# Design review: a minibinder against FliT

The target is flagellar protein FliT from an unclassified Clostridium.

Target sequence: MISLRQQLEEYESTIVDLIEGVKENQELSDLLLRKKNNLLKEIKEAKYDEEEIRRNLDELNIPAIENELELTIKKEMVKIKKKIENIRTAKLARRNYKSLQQEKFVLFRGKA

Starting binder sequence: SIVEEIKELIELEDPDDEEGIKFLKKILKFYKLLQKMPSEFSGGGSVAYKALFGDPKDEEKKKN

Here is the predicted structure of the unmutated complex.
């Protein structure tokens, strides 16, 4: 049997690992997110005393590390958005170049 | 949305560029994963707090 404290310590460790995982390791992030959700489910189902839960959350600084994870995720999502915009812009430029070559070819033949 | 933009880019990829398609599909899956996590933080509180004590919107029976 795992105690509430041990479950919350594992949750804390999972969040800390996620902060690094979301920066560079997609497969680890997916695994850790599933572990995070399972831990919360187990704690919820165990029906621990609410005051004991609050004390442990405060002692482990869990809201603070969760806030750090949220900020990190938002930052990474912005990085992905910028990367996708750059890829789209490059693809549109390539399509415009090909279209201009087609138009130039048509104009050349039509102006005989 | 970014998710739809990524899907469109995958459809526009050269089918022979297997590495490019694989990269975009991996990004799509990862973005979807990340996108779900911020919604868990909504409500101005801890994810653990919300999950264990209930949604702040559900004010019923929150007695000490």
């Amino acid at each position: 049997m795992i105690s509430l404290r041990q479950q919350l310590e594992e949750y804390e460790s999972t969040i800390v690992d996620l902060i690094e995982g979301v920066k560079e390791n997609q497969e680890l992030s997916d695994l850790l997110l599933r572990k995070k959700n399972n831990l919360l489910k187990e704690i919820k189902e165990a029906k621990y005393d609410e005051e004991e839960i609050r004390r442990n959350l405060d002692e482990l600084n869990i809201p603070a590390i969760e806030n750090e994870l949220e900020l990190t995720i938002k930052k990474e999502m912005v990085k992905i958005k910028k990367k996708i915009e750059n890829i789209r812009t490059a693809k549109l430029a390539r399509r415009n170049y090909k279209s201009l070559q087609q138009e130039k070819f048509v104009l050349f033949r039509g102006k005989a | 949305s970014i998710v739809e933009e990524i899907k469109e880019l995958i459809e526009l990829e050269d089918p022979d560029d297997e590495e490019g398609i694989k990269f975009l599909k991996k990004i799509l899956k990862f973005y979807k994963l990340l996108q779900k996590m911020p919604s868990e933080f909504s409500g101005g509180g801890s994810v653990a707090y919300k999950a264990l004590f209930g949604d702040p919107k559900d004010e019923e029976k929150k007695k000490n």

All structures and effects described here are computed predictions, not measurements, and real binding may differ.

## 1. Mutant E13S/V47N

E13S/V47N may make the binder more potent than the starting design, the initial baseline. Binder loop residue 13 trades a salt bridge with target Lys91 for a hydrogen bond. In helix 3, Asn47 keeps the backbone hydrogen bond to target Glu66, and its amide adds one to target Lys36. Neither mutation is isolated, and both carry forward.

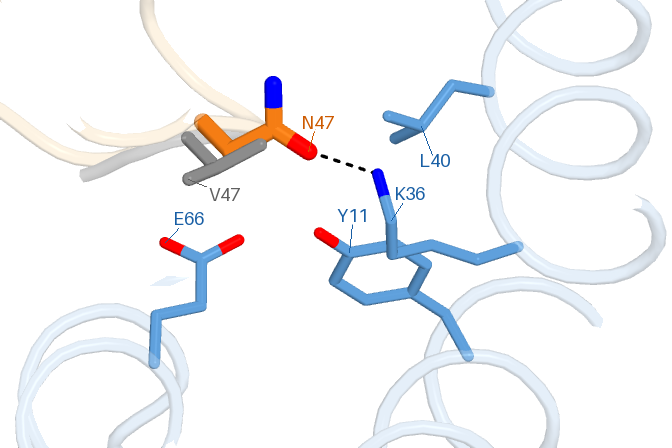
V47N, with the old side chain gray, the new one orange, and target Tyr11, Lys36, Leu40 and Glu66 blue. These views use one predicted model apiece and draw its polar contacts as dashes; only those that persist from model to model count as bonds in the text.

## 2. Mutant L34I

The thing to know about L34I is that it is predicted to weaken the interaction. In binder helix 2, Leu34 nestles against target Val22, Ile73 and Met77, whereas isoleucine retains only Ile73. Its branch near the backbone probably fits this hydrophobic patch less well, despite some new contacts elsewhere. Leu34 stays.

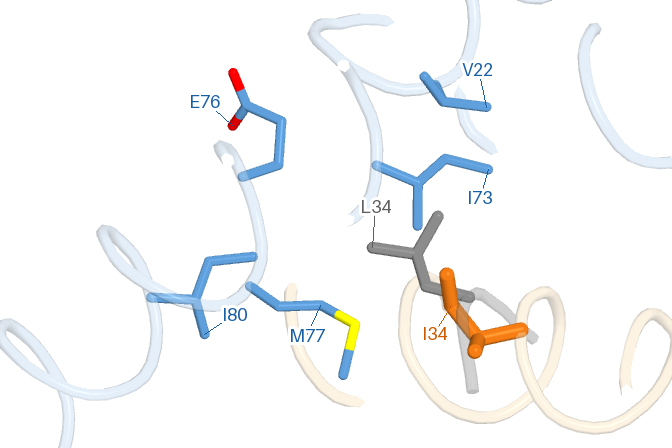
L34I among target Val22, Ile73, Glu76, Met77 and Ile80.

## 3. Mutant L34M/S46Q

Versus the baseline, L34M/S46Q is expected to bind worse. Binder Met34 preserves leucine's contacts, but loop residue Gln46 gives up serine's contact with target Pro63 and hydrogen bond to target Glu66. Binder Phe41 also loses Glu66. This suggests the loop change is costly, though methionine may contribute. Both are dropped.

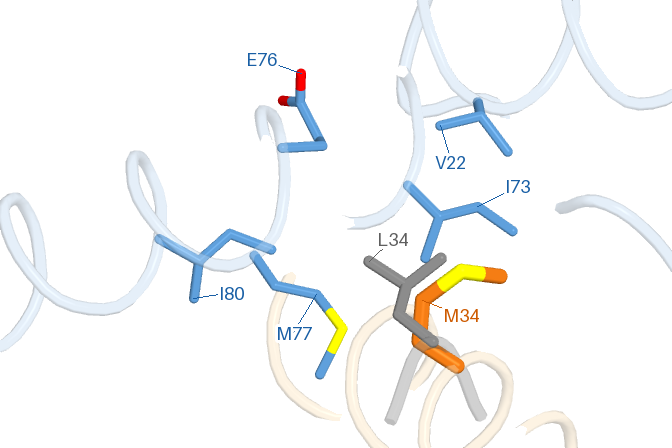
L34M among target Val22, Ile73, Glu76, Met77 and Ile80.

## 4. Mutant N64Q

For N64Q, the predicted change in binding is essentially none. Neither amide makes lasting contact with the target from the binder's C-terminus, and the baseline stands.

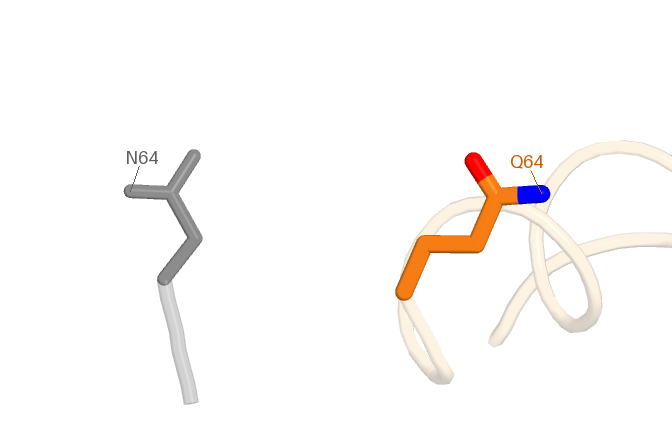
N64Q, with the old binder overlaid on the new pose and no target residue close enough to draw.

## 5. Mutant P38L

P38L is predicted to render the binder more potent than the baseline. In binder helix 2, Pro38 touches only target Ile73, while leucine also reaches Lys74 and Met77. The larger side chain probably buries more nonpolar surface, and removing proline may also steady the helix. Leu38 joins the baseline.

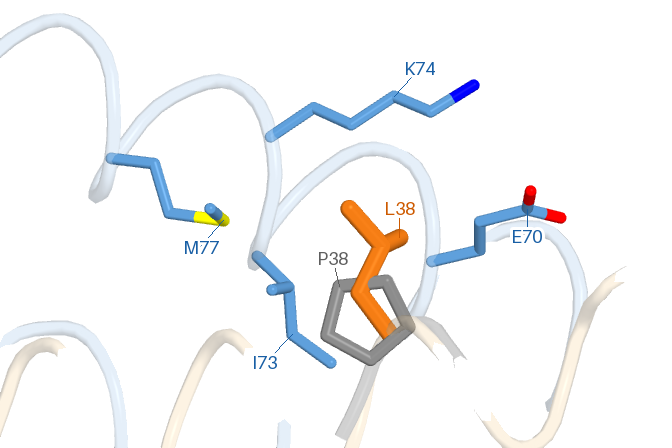
P38L beside target Glu70, Ile73, Lys74 and Met77.

## 6. Mutant I2M

The main point about I2M is that it leaves the modelled interaction about as strong. In binder helix 1, methionine keeps isoleucine's contact with target Lys81 and extends to Ile84, without evident benefit. Ile2 stays.

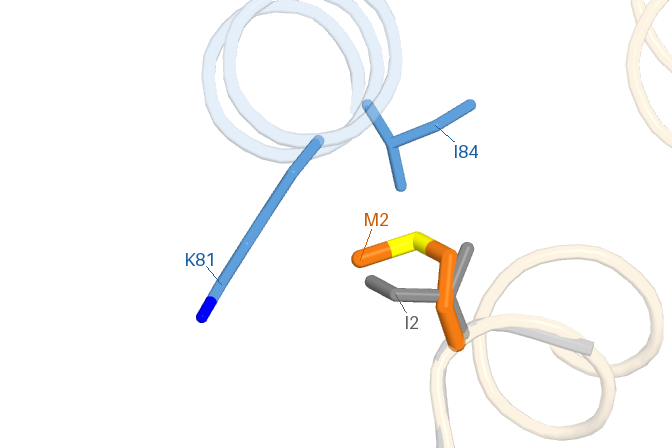
I2M beside target Lys81 and Ile84.

## 7. Mutant S13G/L33H

Against the baseline, S13G/L33H is expected to bind about equally well. Binder Gly13 loses the hydrogen bond to target Lys91, while His33 in helix 2 adds target Gln26 to leucine's partners, Ser29 and Asp30. The effects may cancel, or each may be small. Neither mutation is kept.

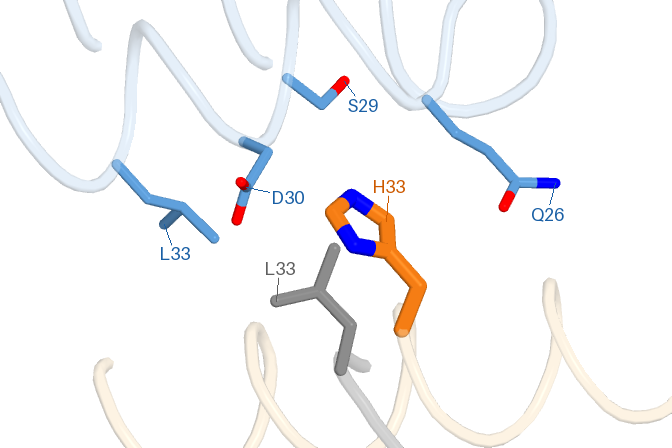
Binder L33H near target Gln26, Ser29, Asp30 and Leu33.

## 8. Mutant F30Q/E40H

The computed binding change for F30Q/E40H is negligible. In binder helix 2, Gln30 replaces the ring's packing against target Val22 and Gln26 with a hydrogen bond to Val22's backbone, and still touches Ile80. Binder His40 loses the salt bridge to target Lys36. The new bond may offset these losses, and the baseline is unchanged.

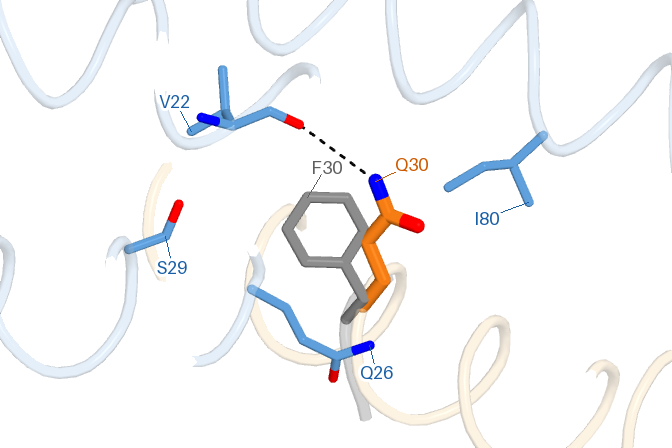
F30Q near target Val22, Gln26, Ser29 and Ile80.

## 9. Mutant E5D/K26E

E5D/K26E is predicted to leave the binder about as potent as the baseline. In binder helix 1, Asp5 forms a salt bridge with target Arg88, which glutamate only grazes. In helix 2, Glu26 loses lysine's backbone hydrogen bond to target Gln26. The apparently even trade is not adopted.

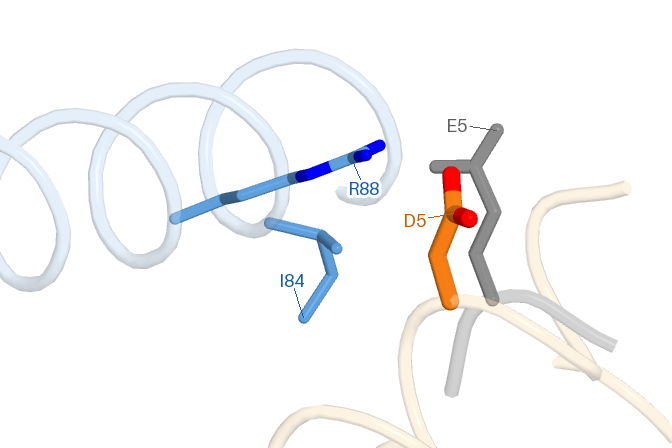
E5D beside target Ile84 and Arg88.

## 10. Mutant Y49E

What matters about Y49E is that predicted affinity hardly moves. In binder helix 3, Tyr49 lies against target Arg54, Leu57 and Pro63 and hydrogen-bonds to Asp58. Glutamate exchanges all this for a salt bridge with Arg54, which may compensate. Tyr49 stays.

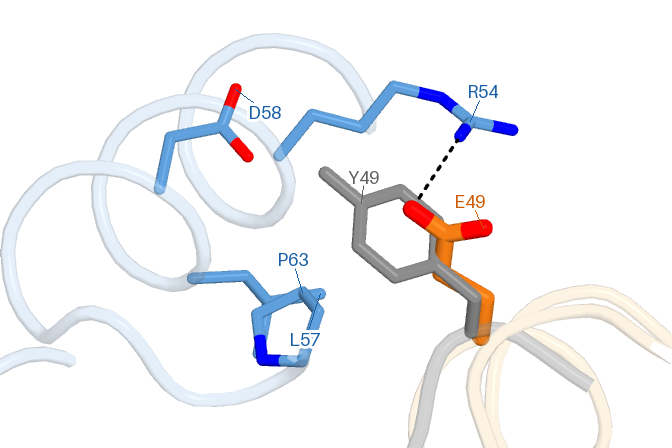
Y49E among target Arg54, Leu57, Asp58 and Pro63.

## 11. Mutant G54M

Compared with the baseline, G54M is modelled to bind similarly. This binder loop position has no persistent target partner before or after, so the added hydrophobic side chain seems to go unused. Gly54 stays.

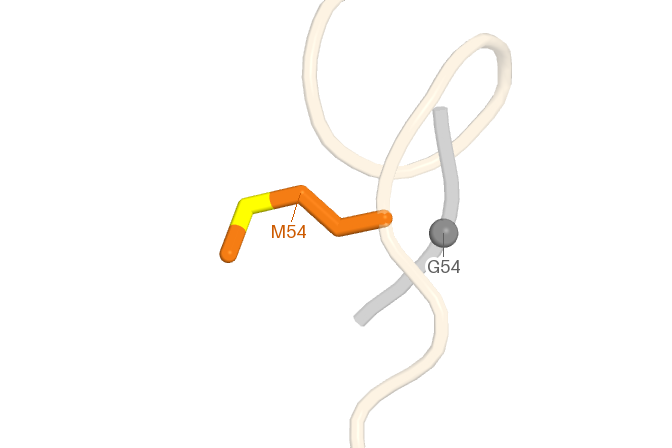
G54M, with no target residue near enough to show.

## 12. Mutant K26R

For K26R, the expected effect on binding is about nil. In binder helix 2, arginine preserves the charge but only brushes target Gln26, losing the backbone hydrogen bond. As with Glu26, that bond appears dispensable. Lys26 stays.

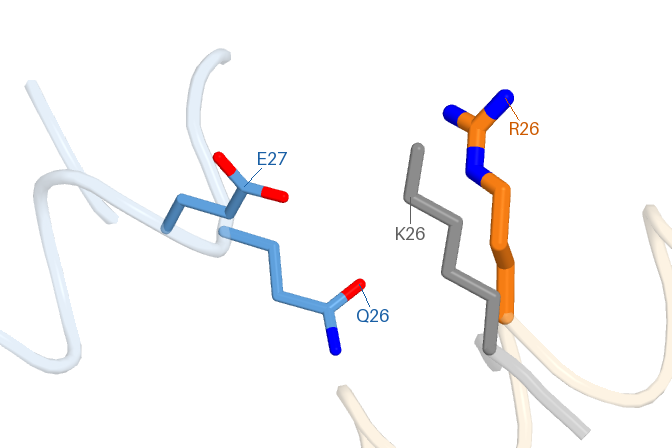
K26R beside target Gln26 and Glu27.

## 13. Mutant E8I

E8I is expected to yield a binder roughly as potent as the baseline. In binder helix 1, isoleucine gives up the salt bridge to target Arg88 and finds no replacement, suggesting that this charge pair contributes little. Glu8 stays.

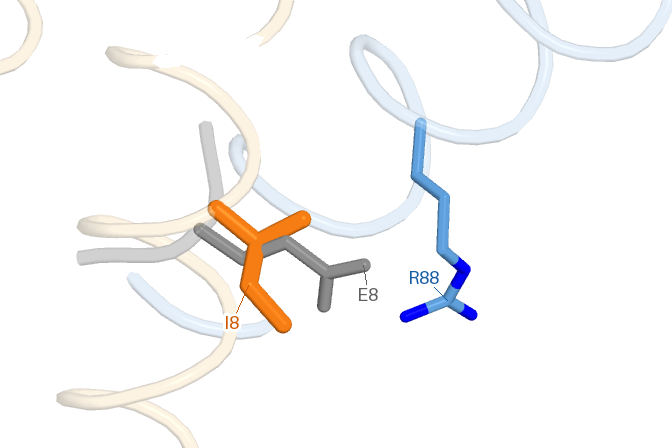
E8I near target Arg88.

## 14. Mutant A48I

The takeaway for A48I is that it leaves predicted binding much the same. In binder helix 3, isoleucine keeps alanine's contacts with target Tyr11 and Leu57 and its backbone bond to Glu66, adding packing against Leu40 and Glu66. Binder Leu52 loses target Leu40, however, so packing may simply be redistributed. Ala48 stays.

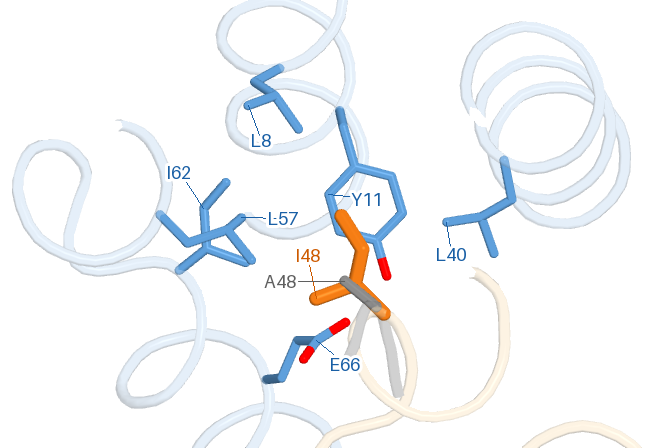
A48I among target Leu8, Tyr11, Leu40, Leu57, Ile62 and Glu66.

## 15. Mutant F41M/L52H

Versus the baseline, F41M/L52H is predicted to bind about as well. In binder helix 2, Met41 covers target Glu66, Leu69 and Glu70 as phenylalanine does. In helix 3, His52 abandons leucine's contacts with target Leu40, Ile43 and Lys44. The contacts do not explain why this loss is tolerated. Neither mutation is kept.

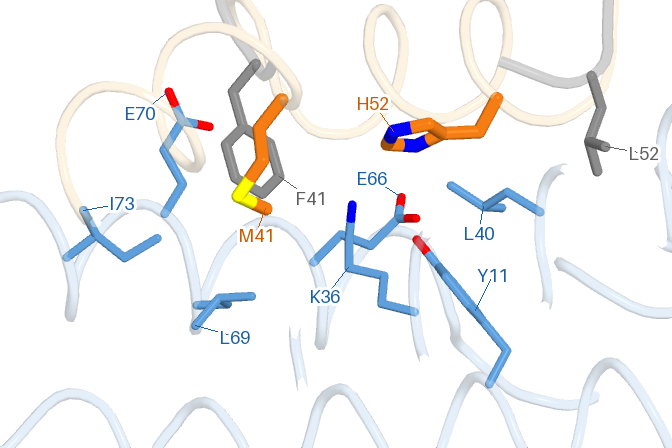
F41M/L52H with target Tyr11, Lys36, Leu40, Glu66, Leu69, Glu70 and Ile73.

## 16. Mutant K36E/N47V

The predicted change in binding for K36E/N47V is an increase. Binder residue 36, in helix 2, touches target Leu33 before and after the charge reversal. Restoring binder Val47 removes hydrogen bonds to target Tyr11 and Lys36, but adds packing against Glu66 while retaining the backbone bond. Packing or longer-range electrostatics could be responsible, and neither mutation is isolated. Both enter the baseline.

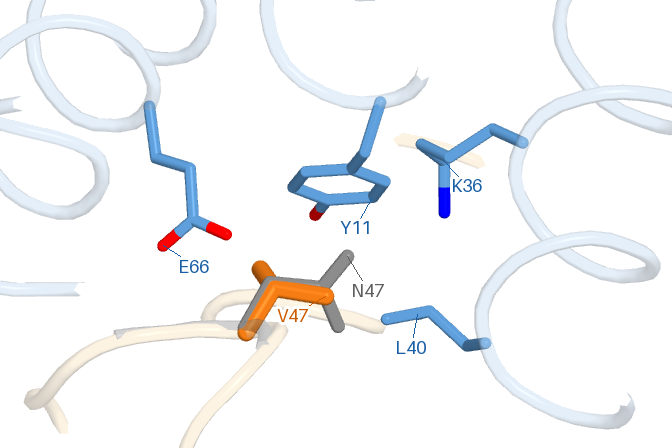
N47V among target Tyr11, Lys36, Leu40 and Glu66.

## 17. Mutant I27T/Y49E

I27T/Y49E leaves the binder's expected potency near that of the new baseline. Binder residue 27, in helix 2, only skims target Ile80 and Ile84 either way. Binder Glu49 again swaps tyrosine's packing and hydrogen bond for a possibly compensating salt bridge to target Arg54. Neither carries forward.

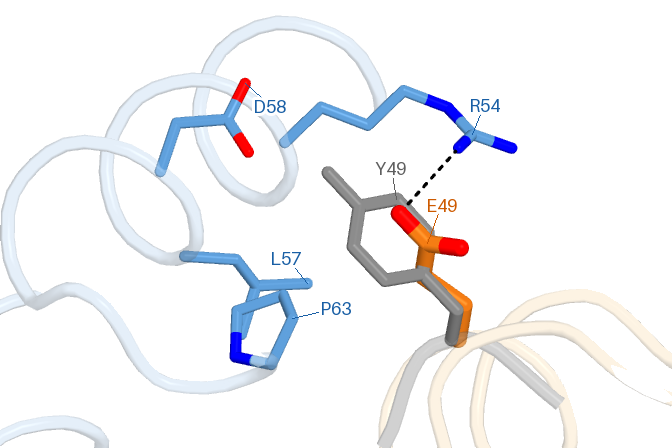
Y49E beside target Arg54, Leu57, Asp58 and Pro63.

## 18. Mutant D55S

The thing to note about D55S is that it leaves the computed interaction essentially alone. Neither side chain engages the target consistently from this binder loop. Asp55 stays.

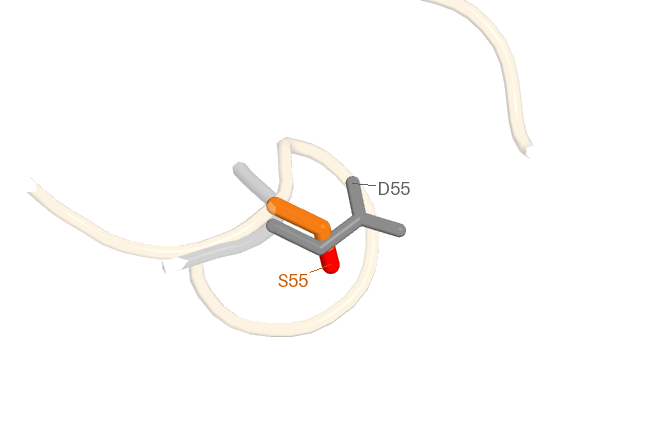
D55S, with no target residue within drawing range.

## 19. Mutant I27T

Relative to the baseline, I27T alone is expected to bind comparably. Binder Thr27, like isoleucine, sits at the fringe of target Ile80 and Ile84, so there is probably little packing to lose. Ile27 stays.

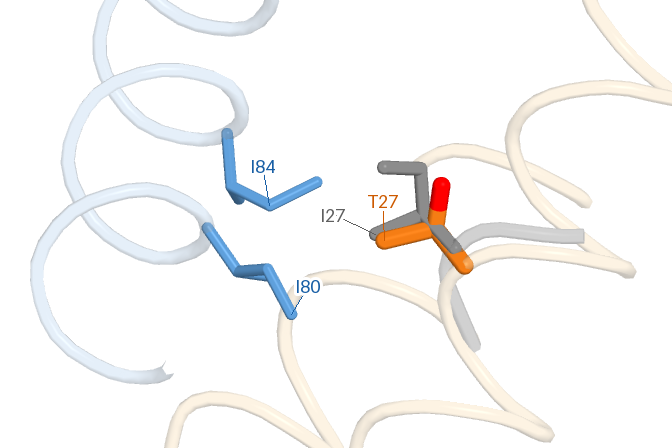
I27T near target Ile80 and Ile84.

## The final design

The best design carries E13S/K36E/P38L, with binder position 47 back at valine. It is predicted to bind far better than the start, with a confidently modelled interface.

Final binder sequence: SIVEEIKELIELSDPDDEEGIKFLKKILKFYKLLQEMLSEFSGGGSVAYKALFGDPKDEEKKKN

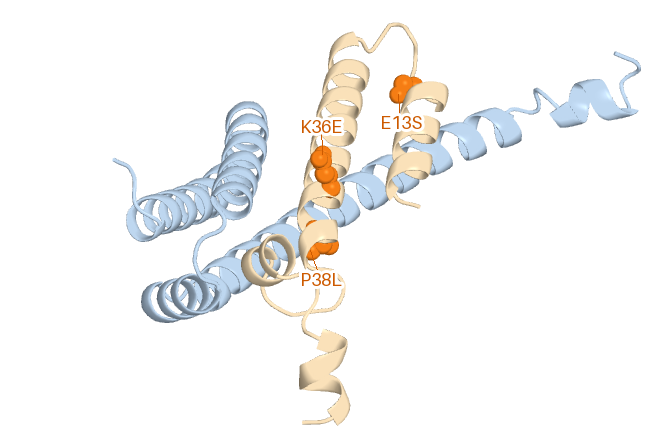
The final complex, with the target pale blue, the binder pale orange, and side chains that differ from the start as orange spheres.

## What FliT wants from a binder

The predictions favor a hydrophobic face on binder helix 2. Phe30, Tyr31, Leu34, Met37 and Leu38 together cover target Val22, Ile73, Met77 and Ile80, and binder Phe41 extends the face to target Leu69. Leucine in place of proline at 38 is the only gain traced to a single mutation. Leucine is also preferred at 34, where isoleucine is best avoided.

On one flank, the models favor a small hydrogen-bonding residue at binder position 46, which joins the backbone of Val47 and Ala48 in holding target Glu66. Glutamine there is suspect, though it appears only alongside L34M. Binder Tyr49, Leu52 and Phe53 add nonpolar contact, although 49 and 52 tolerate the polar replacements tried. On the other flank, binder Ile6 and Leu9 supply aliphatic packing around target Ile84.

Binder Ser13 and Glu36 are worth retaining, with the caveat that each arrives with another mutation. The predictions offer little reward for adjusting peripheral salt bridges or mutating binder positions 54, 55 and 64, and they favor preserving the close fit of helix 2 around target Ile73 and Met77.